The site on 4-carboxymuconolactone decarboxylase poses a problem of mixed chemistry. Its helices and a loop near the end of the chain set oily methionines and aromatic rings among charged side chains of both signs, so a binder must displace water from some groups without leaving others unpartnered.

Target sequence: MTQTLESTERVKIYKAFPEFYDAMMNLSATSAKDFDHTIGELVKIRASQINRCGFCLDMHARDARKQGETEQRLALIAAWEEAGDLFTEREQAALALTEAVTEINRGPVSDDVYERAAAVFSERELSQLIAMIVTINAWNRINVTVKMPFPRR

Starting binder, a nanobody: QVQLVESGGGLVQPGGSLRLSCAASGFEEPYYSFIPMGWFRQAPGQGLEAVAAISGYDGRTYYADSVKGRFTISRDNSKNTLYLQMNSLRAEDTAVYYCAAEDFDDDSPPIVFQYWGQGTLVTVSS

This is the structural model for those sequences.
Amino acid sequence: MTQTLESTERVKIYKAFPEFYDAMMNLSATSAKDFDHTIGELVKIRASQINRCGFCLDMHARDARKQGETEQRLALIAAWEEAGDLFTEREQAALALTEAVTEINRGPVSDDVYERAAAVFSERELSQLIAMIVTINAWNRINVTVKMPFPRR
Amino acid sequence: QVQLVESGGGLVQPGGSLRLSCAASGFEEPYYSFIPMGWFRQAPGQGLEAVAAISGYDGRTYYADSVKGRFTISRDNSKNTLYLQMNSLRAEDTAVYYCAAEDFDDDSPPIVFQYWGQGTLVTVSS
């Protein structure tokens, strides 16, 4: 038996509720349209680390590598505050917002975090960034809940 | 085993339209929606040309400059099918069109499409 059946006997939303799955795919596409792909992958990776979603983390790390992301930057996303200018100010602002929104149950999105992002993203870009963070958080919850397997390499 | 099967090719006049389909099977089912896929073509005596691609997670599309505005790539994840809508066809679009998919299990650079269909012929001619 391959790896996917014994450990993943929870509901298969893509099969049992396909219209919801399609709506989620549309949110992914809408939030990312014309947005900086490098920043988008940092956001999705960081949220997936915090939410401990293995499937999402594996997929977005793979996608980032395919687009030229370095192993050093990937390794340091979780510690971006210690990484100095390895991440640009736009990237740092996006990562800070990602953490605050992902951890919404621990406290508010502070003015400092919000204003940092607002200073380096246009209104449309910031709206997309917020939407992207919300969307990946939703995917993290779906995939952790159903124990979505990641492919083995 | 992963299989990609193209259909929808044929003879069409310049300015006409065709819709190509690519039925995918053999992927582990939960992953199909997240596998990048694309269309390539090869005209007689020419090399392989990337025509269009679509990412899995966010549906980002890529088009060759020669087809931008005329061709649309899309996918229906419920049917495991990739489409290429080809409008305003020109003689230079004559080629064998191939459906391709990345190996979701392989993250080694450089990125290459690992699975290929057998191709479907599109002929644009008066």
């Amino acid at each position: 038996m391959t790896q996917t059946l014994e450990s993943t006997e929870r509901v298969k939303i893509y099969k049992a509720f396909p219209e919801f799955y399609d709506a989620m795919m549309n949110l992914s596409a809408t939030s990312a349209k014309d947005f900086d792909h490098t920043i988008g992958e940092l956001v999705k990776i960081r949220a997936s680390q915090i939410n401990r979603c293995g499937f999402c983390l594996d997929m977005h790390a793979r996608d980032a590598r395919k687009q030229g992301e370095t192993e050093q930057r990937l390794a340091l996303i979780a510690a971006w505050e210690e990484a100095g200018d390895l991440f640009t100010e736009r990237e740092q602002a996006a990562l800070a917002l990602t953490e605050a929104v992902t951890e919404i149950n621990r406290g508010p999105v502070s003015d400092d975090v919000y204003e940092r992002a607002a200073a380096v993203f246009s209104e449309r870009e910031l709206s997309q960034l917020i939407a992207m963070i919300v969307t990946i958080n939703a995917w993290n919850r779906i995939n952790v809940t159903v124990k979505m397997p990641f492919p083995r390499r | 085993q992963v299989q990609l099967v193209e259909s929808g090719g044929g003879l069409v006049q310049p300015g006409g339209s065709l819709r190509l389909s690519c039925a995918a099977s053999g992927f582990e089912e939960p992953y199909y929606s997240f596998i990048p896929m694309g269309w390539f073509r090869q005209a007689p005596g020419q090399g392989l040309e990337a025509v269009a691609a679509i990412s899995g997670y966010d549906g980002r599309t890529y088009y060759a400059d020669s087809v931008k505005g005329r061709f649309t790539i899309s996918r229906d994840n419920s049917k495991n099918t990739l489409y290429l809508q080809m409008n305003s066809l020109r003689a230079e679009d004559t080629a064998v069109y191939y459906c391709a998919a990345e190996d979701f299990d392989d993250d080694s650079p450089p990125i290459v499409f690992q699975y290929w269909g057998q191709g479907t012929l599109v002929t644009v001619s008066s």

All structures and effects on binding described here are computed predictions, not laboratory measurements. Residues are numbered sequentially along each chain, and the nanobody's binding loops are CDR1, CDR2 and CDR3. Each candidate is built from and compared with the baseline, the best design so far.

## Candidate 1

Problem: Could Arg60Thr with Ile111Ser boost the binder's affinity for the target?

Solution: No, predicted binding stays about level. In CDR2, Arg60 rests against target His37, whereas threonine only grazes target Ala32. In CDR3, serine gives up isoleucine's contact with target Lys66. New contacts, including binder Ser33 against target Tyr21, may compensate. The baseline stands.

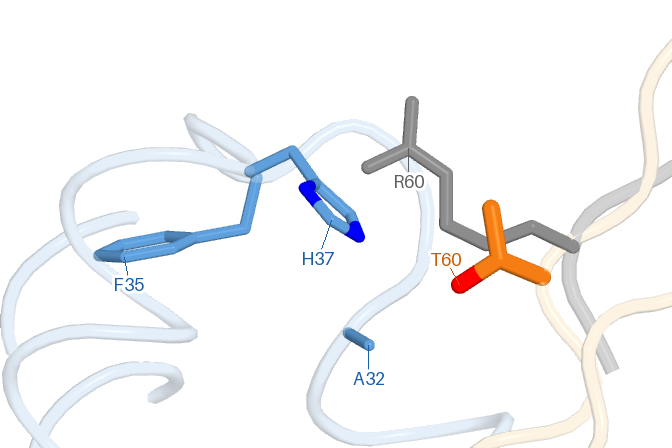
Arg60Thr is shown with the old side chain gray, the new one orange, and target Ala32, Phe35 and His37 blue. Throughout, dashed lines are the polar contacts of just the one model drawn; some don't hold up in repeat predictions, and the text doesn't count them.

## Candidate 2

Problem: Determine whether binding rises after Tyr31His and Tyr57Arg.

Solution: No, it is predicted to fall sharply. CDR1's Tyr31 lies against target Phe55 and the loop from Met148 to Pro151, while CDR2's Tyr57 nestles among target Lys44, Met59, His60 and Trp139. The candidate cannot be placed reliably. A smaller ring at 31 or a positive charge near the lysine could be responsible, and both are discarded.

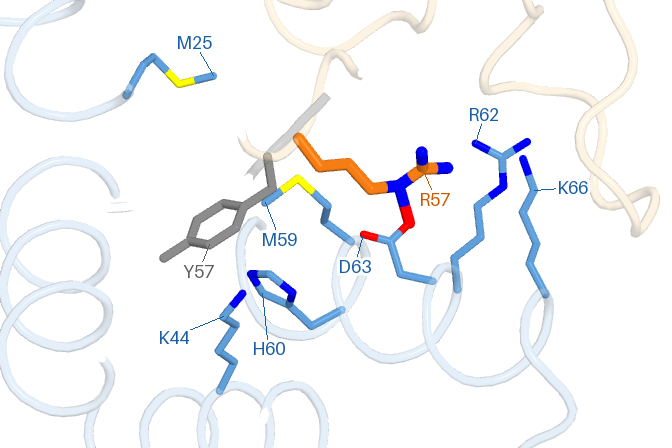
Tyr57Arg is shown with target residues including Lys44, Met59 and His60.

## Candidate 3

Problem: A colleague thinks the variant with Gly56His and Asp106Tyr binds more poorly than the baseline. Is that true?

Solution: Yes, predicted binding is far weaker, and no dependable binding geometry emerges. In the baseline, which stays, CDR2's Gly56 skims target Met25 and CDR3's Asp106 has a backbone hydrogen bond with target Arg62. Either bulky replacement might distort its loop.

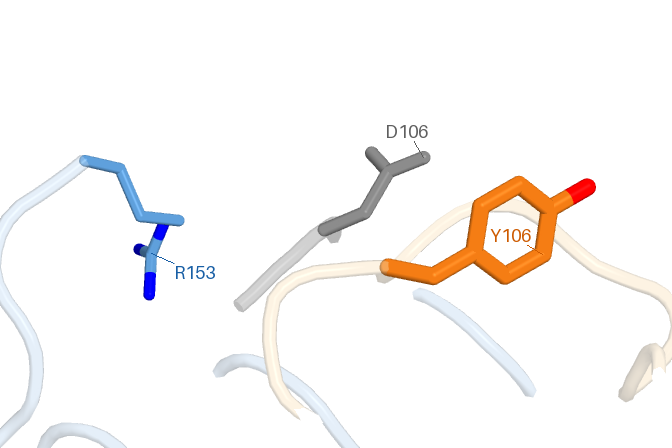
Asp106Tyr is shown with target Arg153.

## Candidate 4

Problem: Is there any binding benefit from Glu28Thr with Glu102Ile?

Solution: None, the pair is a predicted liability and is dropped. CDR1's Glu28 has no lasting target contact, but CDR3's Glu102 forms salt bridges with target Arg62 and Lys66. Removing that charge is the likelier cause, although the candidate's position on the target is uncertain.

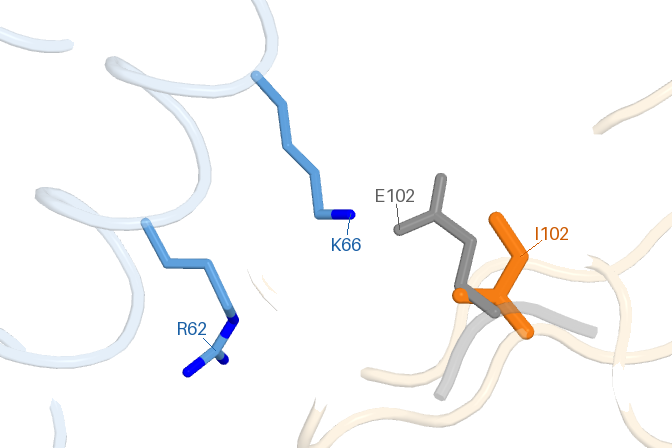
Glu102Ile is shown with target Arg62 and Lys66.

## Candidate 5

Problem: Could Phe34Val with Asp58Tyr strengthen binding?

Solution: No, the pair is expected to reduce it greatly. CDR1's Phe34 sits in a hydrophobic patch including target Met25, Phe55 and Met59, and CDR2's Asp58 pairs with target Lys44. Valine would fill less space and tyrosine cannot keep the salt bridge, but no trustworthy structure confirms either explanation. Neither is kept.

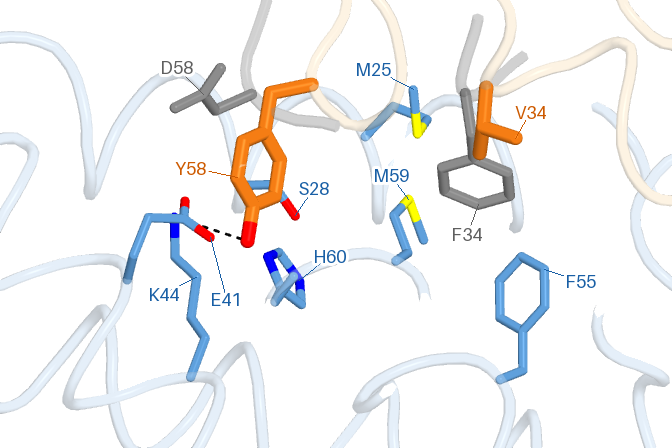
Asp58Tyr and Phe34Val are shown with target residues including Met25, Lys44, Phe55 and Met59.

## Candidate 6

Problem: Determine whether binding rises after Pro36Tyr.

Solution: Yes, predicted binding rises. This CDR1 proline only brushes target Arg62, whereas tyrosine hydrogen-bonds to target Asp63 and Gln67. In this setting, its reach and hydroxyl group seem to outweigh a lost salt bridge between binder Glu29 and target Lys15. Tyr36 enters the baseline.

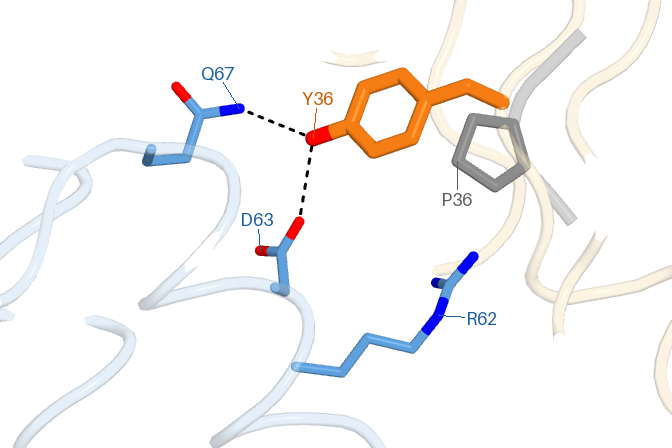
Pro36Tyr is shown with target Arg62, Asp63 and Gln67.

## Candidate 7

Problem: Do Glu29Asp and Asp106Asn together weaken binding, as a colleague suspects?

Solution: No, predicted binding is comparable. Either acid at CDR1 position 29 leans on target Tyr14. Binder Asn106 loses backbone hydrogen bonds with target Arg62 and Lys66, while binder Tyr57 trades several contacts and gains a hydrogen bond to that lysine, perhaps offsetting the loss. The baseline is unchanged.

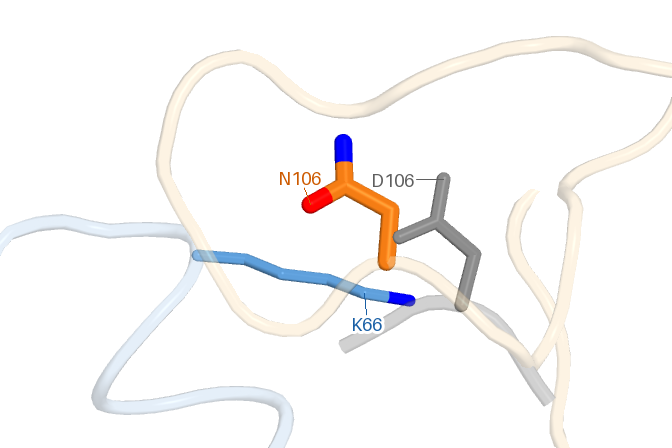
Asp106Asn is shown with target Lys66.

## Candidate 8

Problem: Does Tyr62Met bring any binding benefit?

Solution: Neither benefit nor harm is predicted. This CDR2 tyrosine hardly reaches target Gln67, and methionine finds no stable partner, so little appears to be at stake. Tyr62 stays.

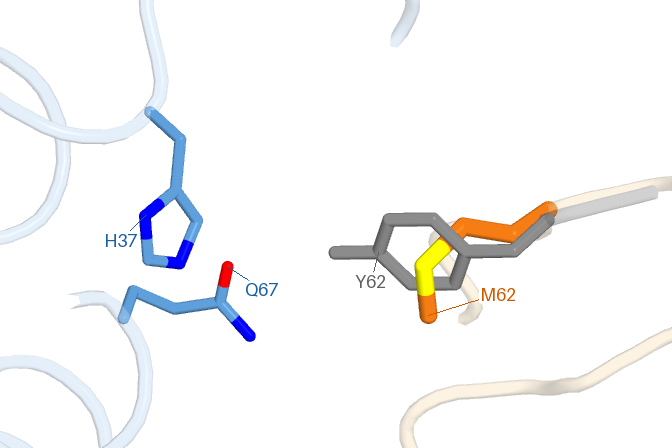
Tyr62Met is shown with target His37 and Gln67.

## Candidate 9

Problem: Could Tyr57Phe with Phe104Tyr boost affinity?

Solution: Yes, a boost is predicted, and both join the baseline. Phe57 keeps tyrosine's contacts with target Ser28, Lys44, Met59, His60 and Trp139, suggesting that the hydroxyl is dispensable there. In CDR3, Tyr104 still meets target Arg62 and Pro151 but leaves Phe55 and Met59. These contacts do not explain the gain or show which substitution supplies it.

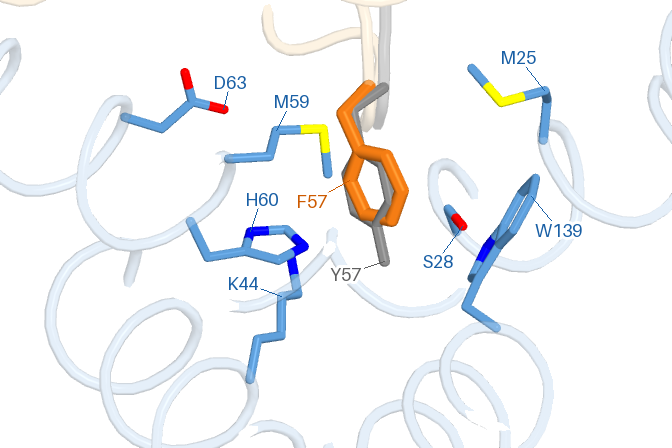
Tyr57Phe is shown with target residues including Ser28, Lys44, Met59, His60 and Trp139.

## Candidate 10

Problem: Determine whether binding rises after Tyr36Leu and Ile111Gln.

Solution: No, it is computed to fall, so the baseline holds. Leucine cannot make tyrosine's hydrogen bond to target Gln67, and glutamine loses isoleucine's contact with target Lys66. The salt bridge from binder Asp107 to target Arg65 also disappears. Any of these losses could contribute.

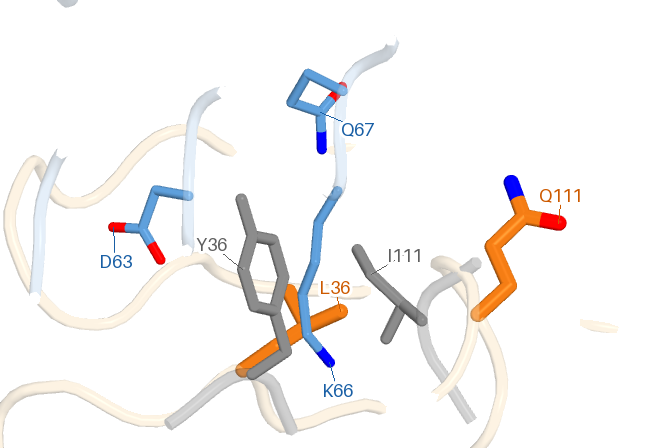
Ile111Gln and Tyr36Leu are shown with target Asp63, Lys66 and Gln67.

## Candidate 11

Problem: A colleague expects poorer binding from Tyr36Pro with Phe57Met. Do you agree?

Solution: Yes, the prediction supports your colleague. Proline loses the hydrogen bond to target Gln67. Methionine retains target Met59, His60 and Trp139 but not Ser28 or Lys44, so a flexible chain may fill this pocket less fully than a ring. The two effects cannot be separated, and neither substitution is kept.

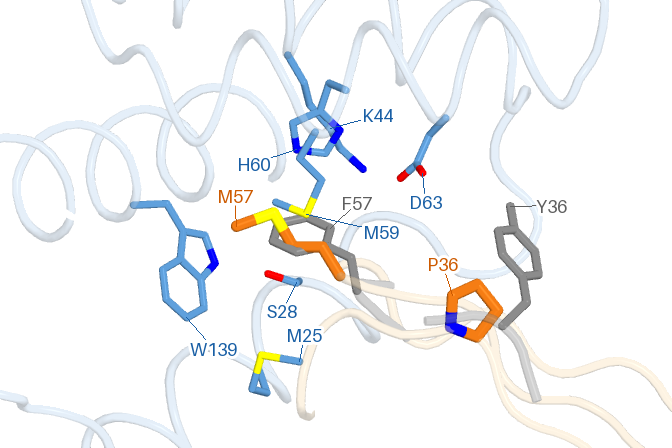
Phe57Met and Tyr36Pro are shown with target residues including Ser28, Lys44, Met59 and Asp63.

## Candidate 12

Problem: Is there any binding benefit from Asp106Asn alone?

Solution: No benefit is expected, and no harm. Asparagine here preserves the backbone hydrogen bonds with target Arg62 and Lys66, which suggests that they need no negative charge at this position. The baseline retains Asp106.

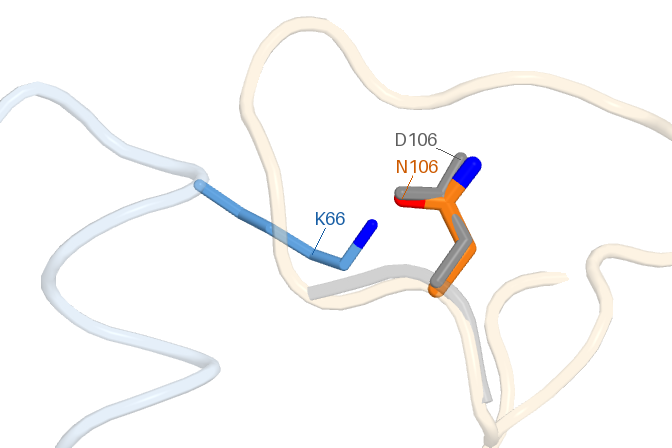
Asp106Asn is shown with target Lys66.

## Candidate 13

Problem: Could Pro30Phe with Phe34Lys tighten binding?

Solution: No, modelled binding is far weaker, and the pair is dropped. In CDR1, Phe30 keeps target Tyr14 and exchanges Met148 for Pro149. Binder Lys34 hydrogen-bonds to target Tyr21 but loses Met25 and brings a charge beside Phe55 and Met59, probably an unfavorable setting. Binder Tyr31 also loses target Phe55 and its hydrogen bond to the Pro149 backbone, which either substitution might cause.

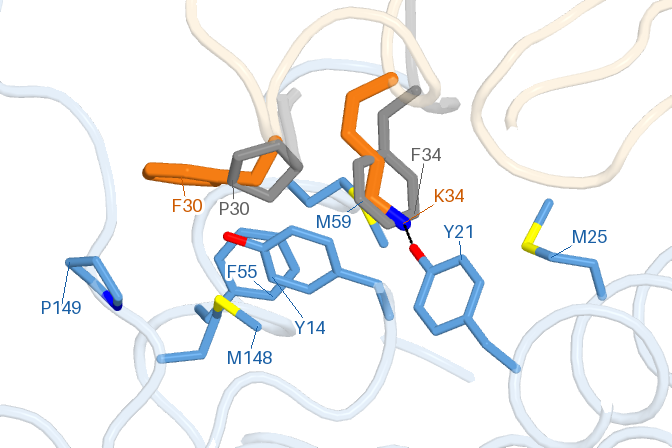
Phe34Lys and Pro30Phe are shown with target residues including Tyr14, Tyr21, Phe55 and Met59.

## Candidate 14

Problem: Determine whether binding rises after Pro110Glu.

Solution: Yes, it is predicted to rise, and Glu110 is carried forward. Proline's glancing contact with target Lys66 becomes a backbone hydrogen bond, and binder Tyr104 gains another with target Arg153, although binder Asp106 and Asp107 lose contacts. Removing proline's rigid ring may let CDR3 settle differently, and an acid plausibly suits this basic surface.

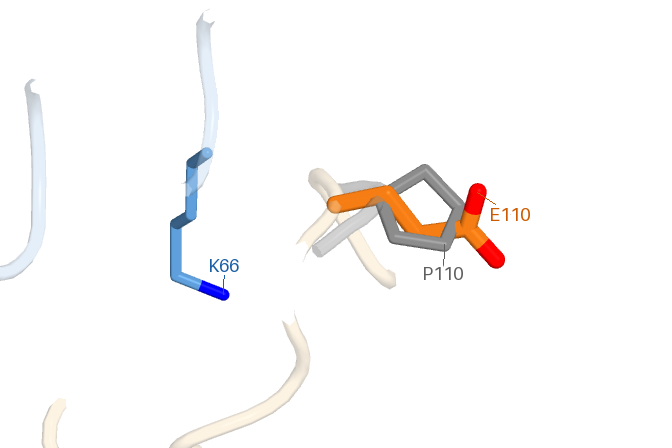
Pro110Glu is shown with target Lys66.

## Candidate 15

Problem: Is it true, as a colleague thinks, that Tyr36Pro alone weakens binding?

Solution: No, computed binding is comparable. The hydrogen bonds to target Asp63 and Gln67 vanish, but binder Phe34 gains contact with target Trp139, and binder Tyr104 with target Phe55. This repacking may compensate, implying that tyrosine's earlier advantage depends on the surrounding sequence. The baseline keeps Tyr36.

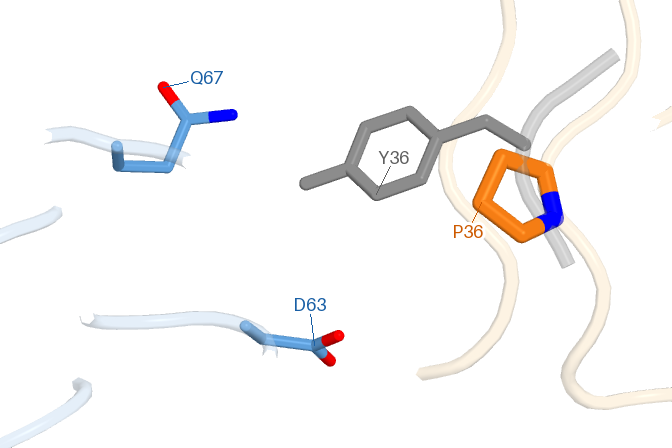
Tyr36Pro is shown with target Asp63 and Gln67.

## Candidate 16

Problem: Does Tyr104Gln offer any binding benefit?

Solution: None, it is a predicted liability. Tyrosine lies against target Arg62 and Pro151 and has backbone hydrogen bonds with Arg62 and Arg153, whereas glutamine merely grazes all three. Binder Asp105 also loses its bond with target Arg153. The ring probably both covers surface and steadies CDR3, and it stays.

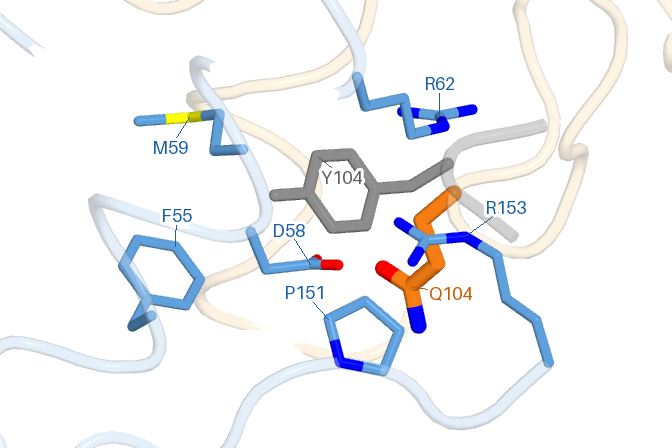
Tyr104Gln is shown with target residues including Arg62, Pro151 and Arg153.

## Candidate 17

Problem: Could Gly59Asp with Asp105Tyr boost affinity?

Solution: Yes, the pair is predicted to boost it, and both are kept. In CDR2, Asp59 meets target Ala29 where glycine has no regular partner. In CDR3, Tyr105 rests on target Pro151, replacing aspartate's backbone hydrogen bond with target Arg153. Binder Arg60 also gains a salt bridge with target Asp63. Aromatic rings often stack well on proline, but either substitution could account for the gain.

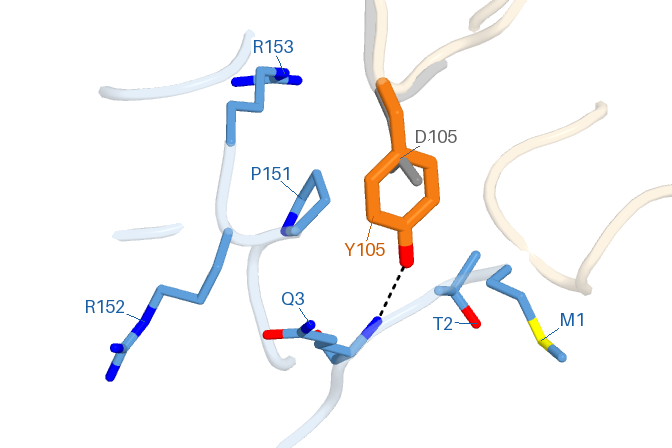
Asp105Tyr is shown with target residues including Pro151, Arg152 and Arg153.

## What the target asks of a binder

Candidate 17 is the best overall, with a confidently modelled interface and far better predicted binding than the start. It carries Pro36Tyr, Tyr57Phe, Gly59Asp, Phe104Tyr, Asp105Tyr and Pro110Glu.

Final sequence: QVQLVESGGGLVQPGGSLRLSCAASGFEEPYYSFIYMGWFRQAPGQGLEAVAAISGFDDRTYYADSVKGRFTISRDNSKNTLYLQMNSLRAEDTAVYYCAAEDYYDDSPEIVFQYWGQGTLVTVSS

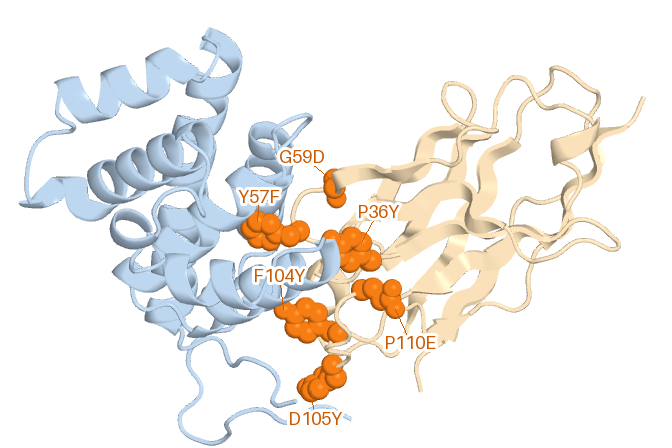
The whole final complex is shown with the target pale blue, the binder pale orange and the side chains that differ from the start as orange spheres.

The predictions favor aromatic rings from all three loops. Binder Tyr31 and Phe34 cover the hydrophobic surface around target Phe55, binder Phe57 fills the pocket by target Met59, His60 and Trp139, and binder Tyr104 and Tyr105 meet target Pro151. Of these, only the ring at 104 is tested alone. Binder Tyr36 adds hydrogen bonds to target Asp63 and Gln67, with a benefit that depends on context.

Around the rings, the favored design sets acids near basic residues: binder Asp58 by target Lys44, binder Glu102 by target Arg62 and Lys66, and binder Glu110, preferred to proline, by that same Lys66. Methionine at binder position 62 and asparagine at 106 make little predicted difference.

The predictions argue against glutamine in place of the ring at binder position 104. Less certainly, since the evidence comes from paired substitutions, they also discourage adding bulk at 30, 56 or 106, removing the acids at 58 and 102, and replacing the rings at 31, 34 and 57 with smaller or charged side chains.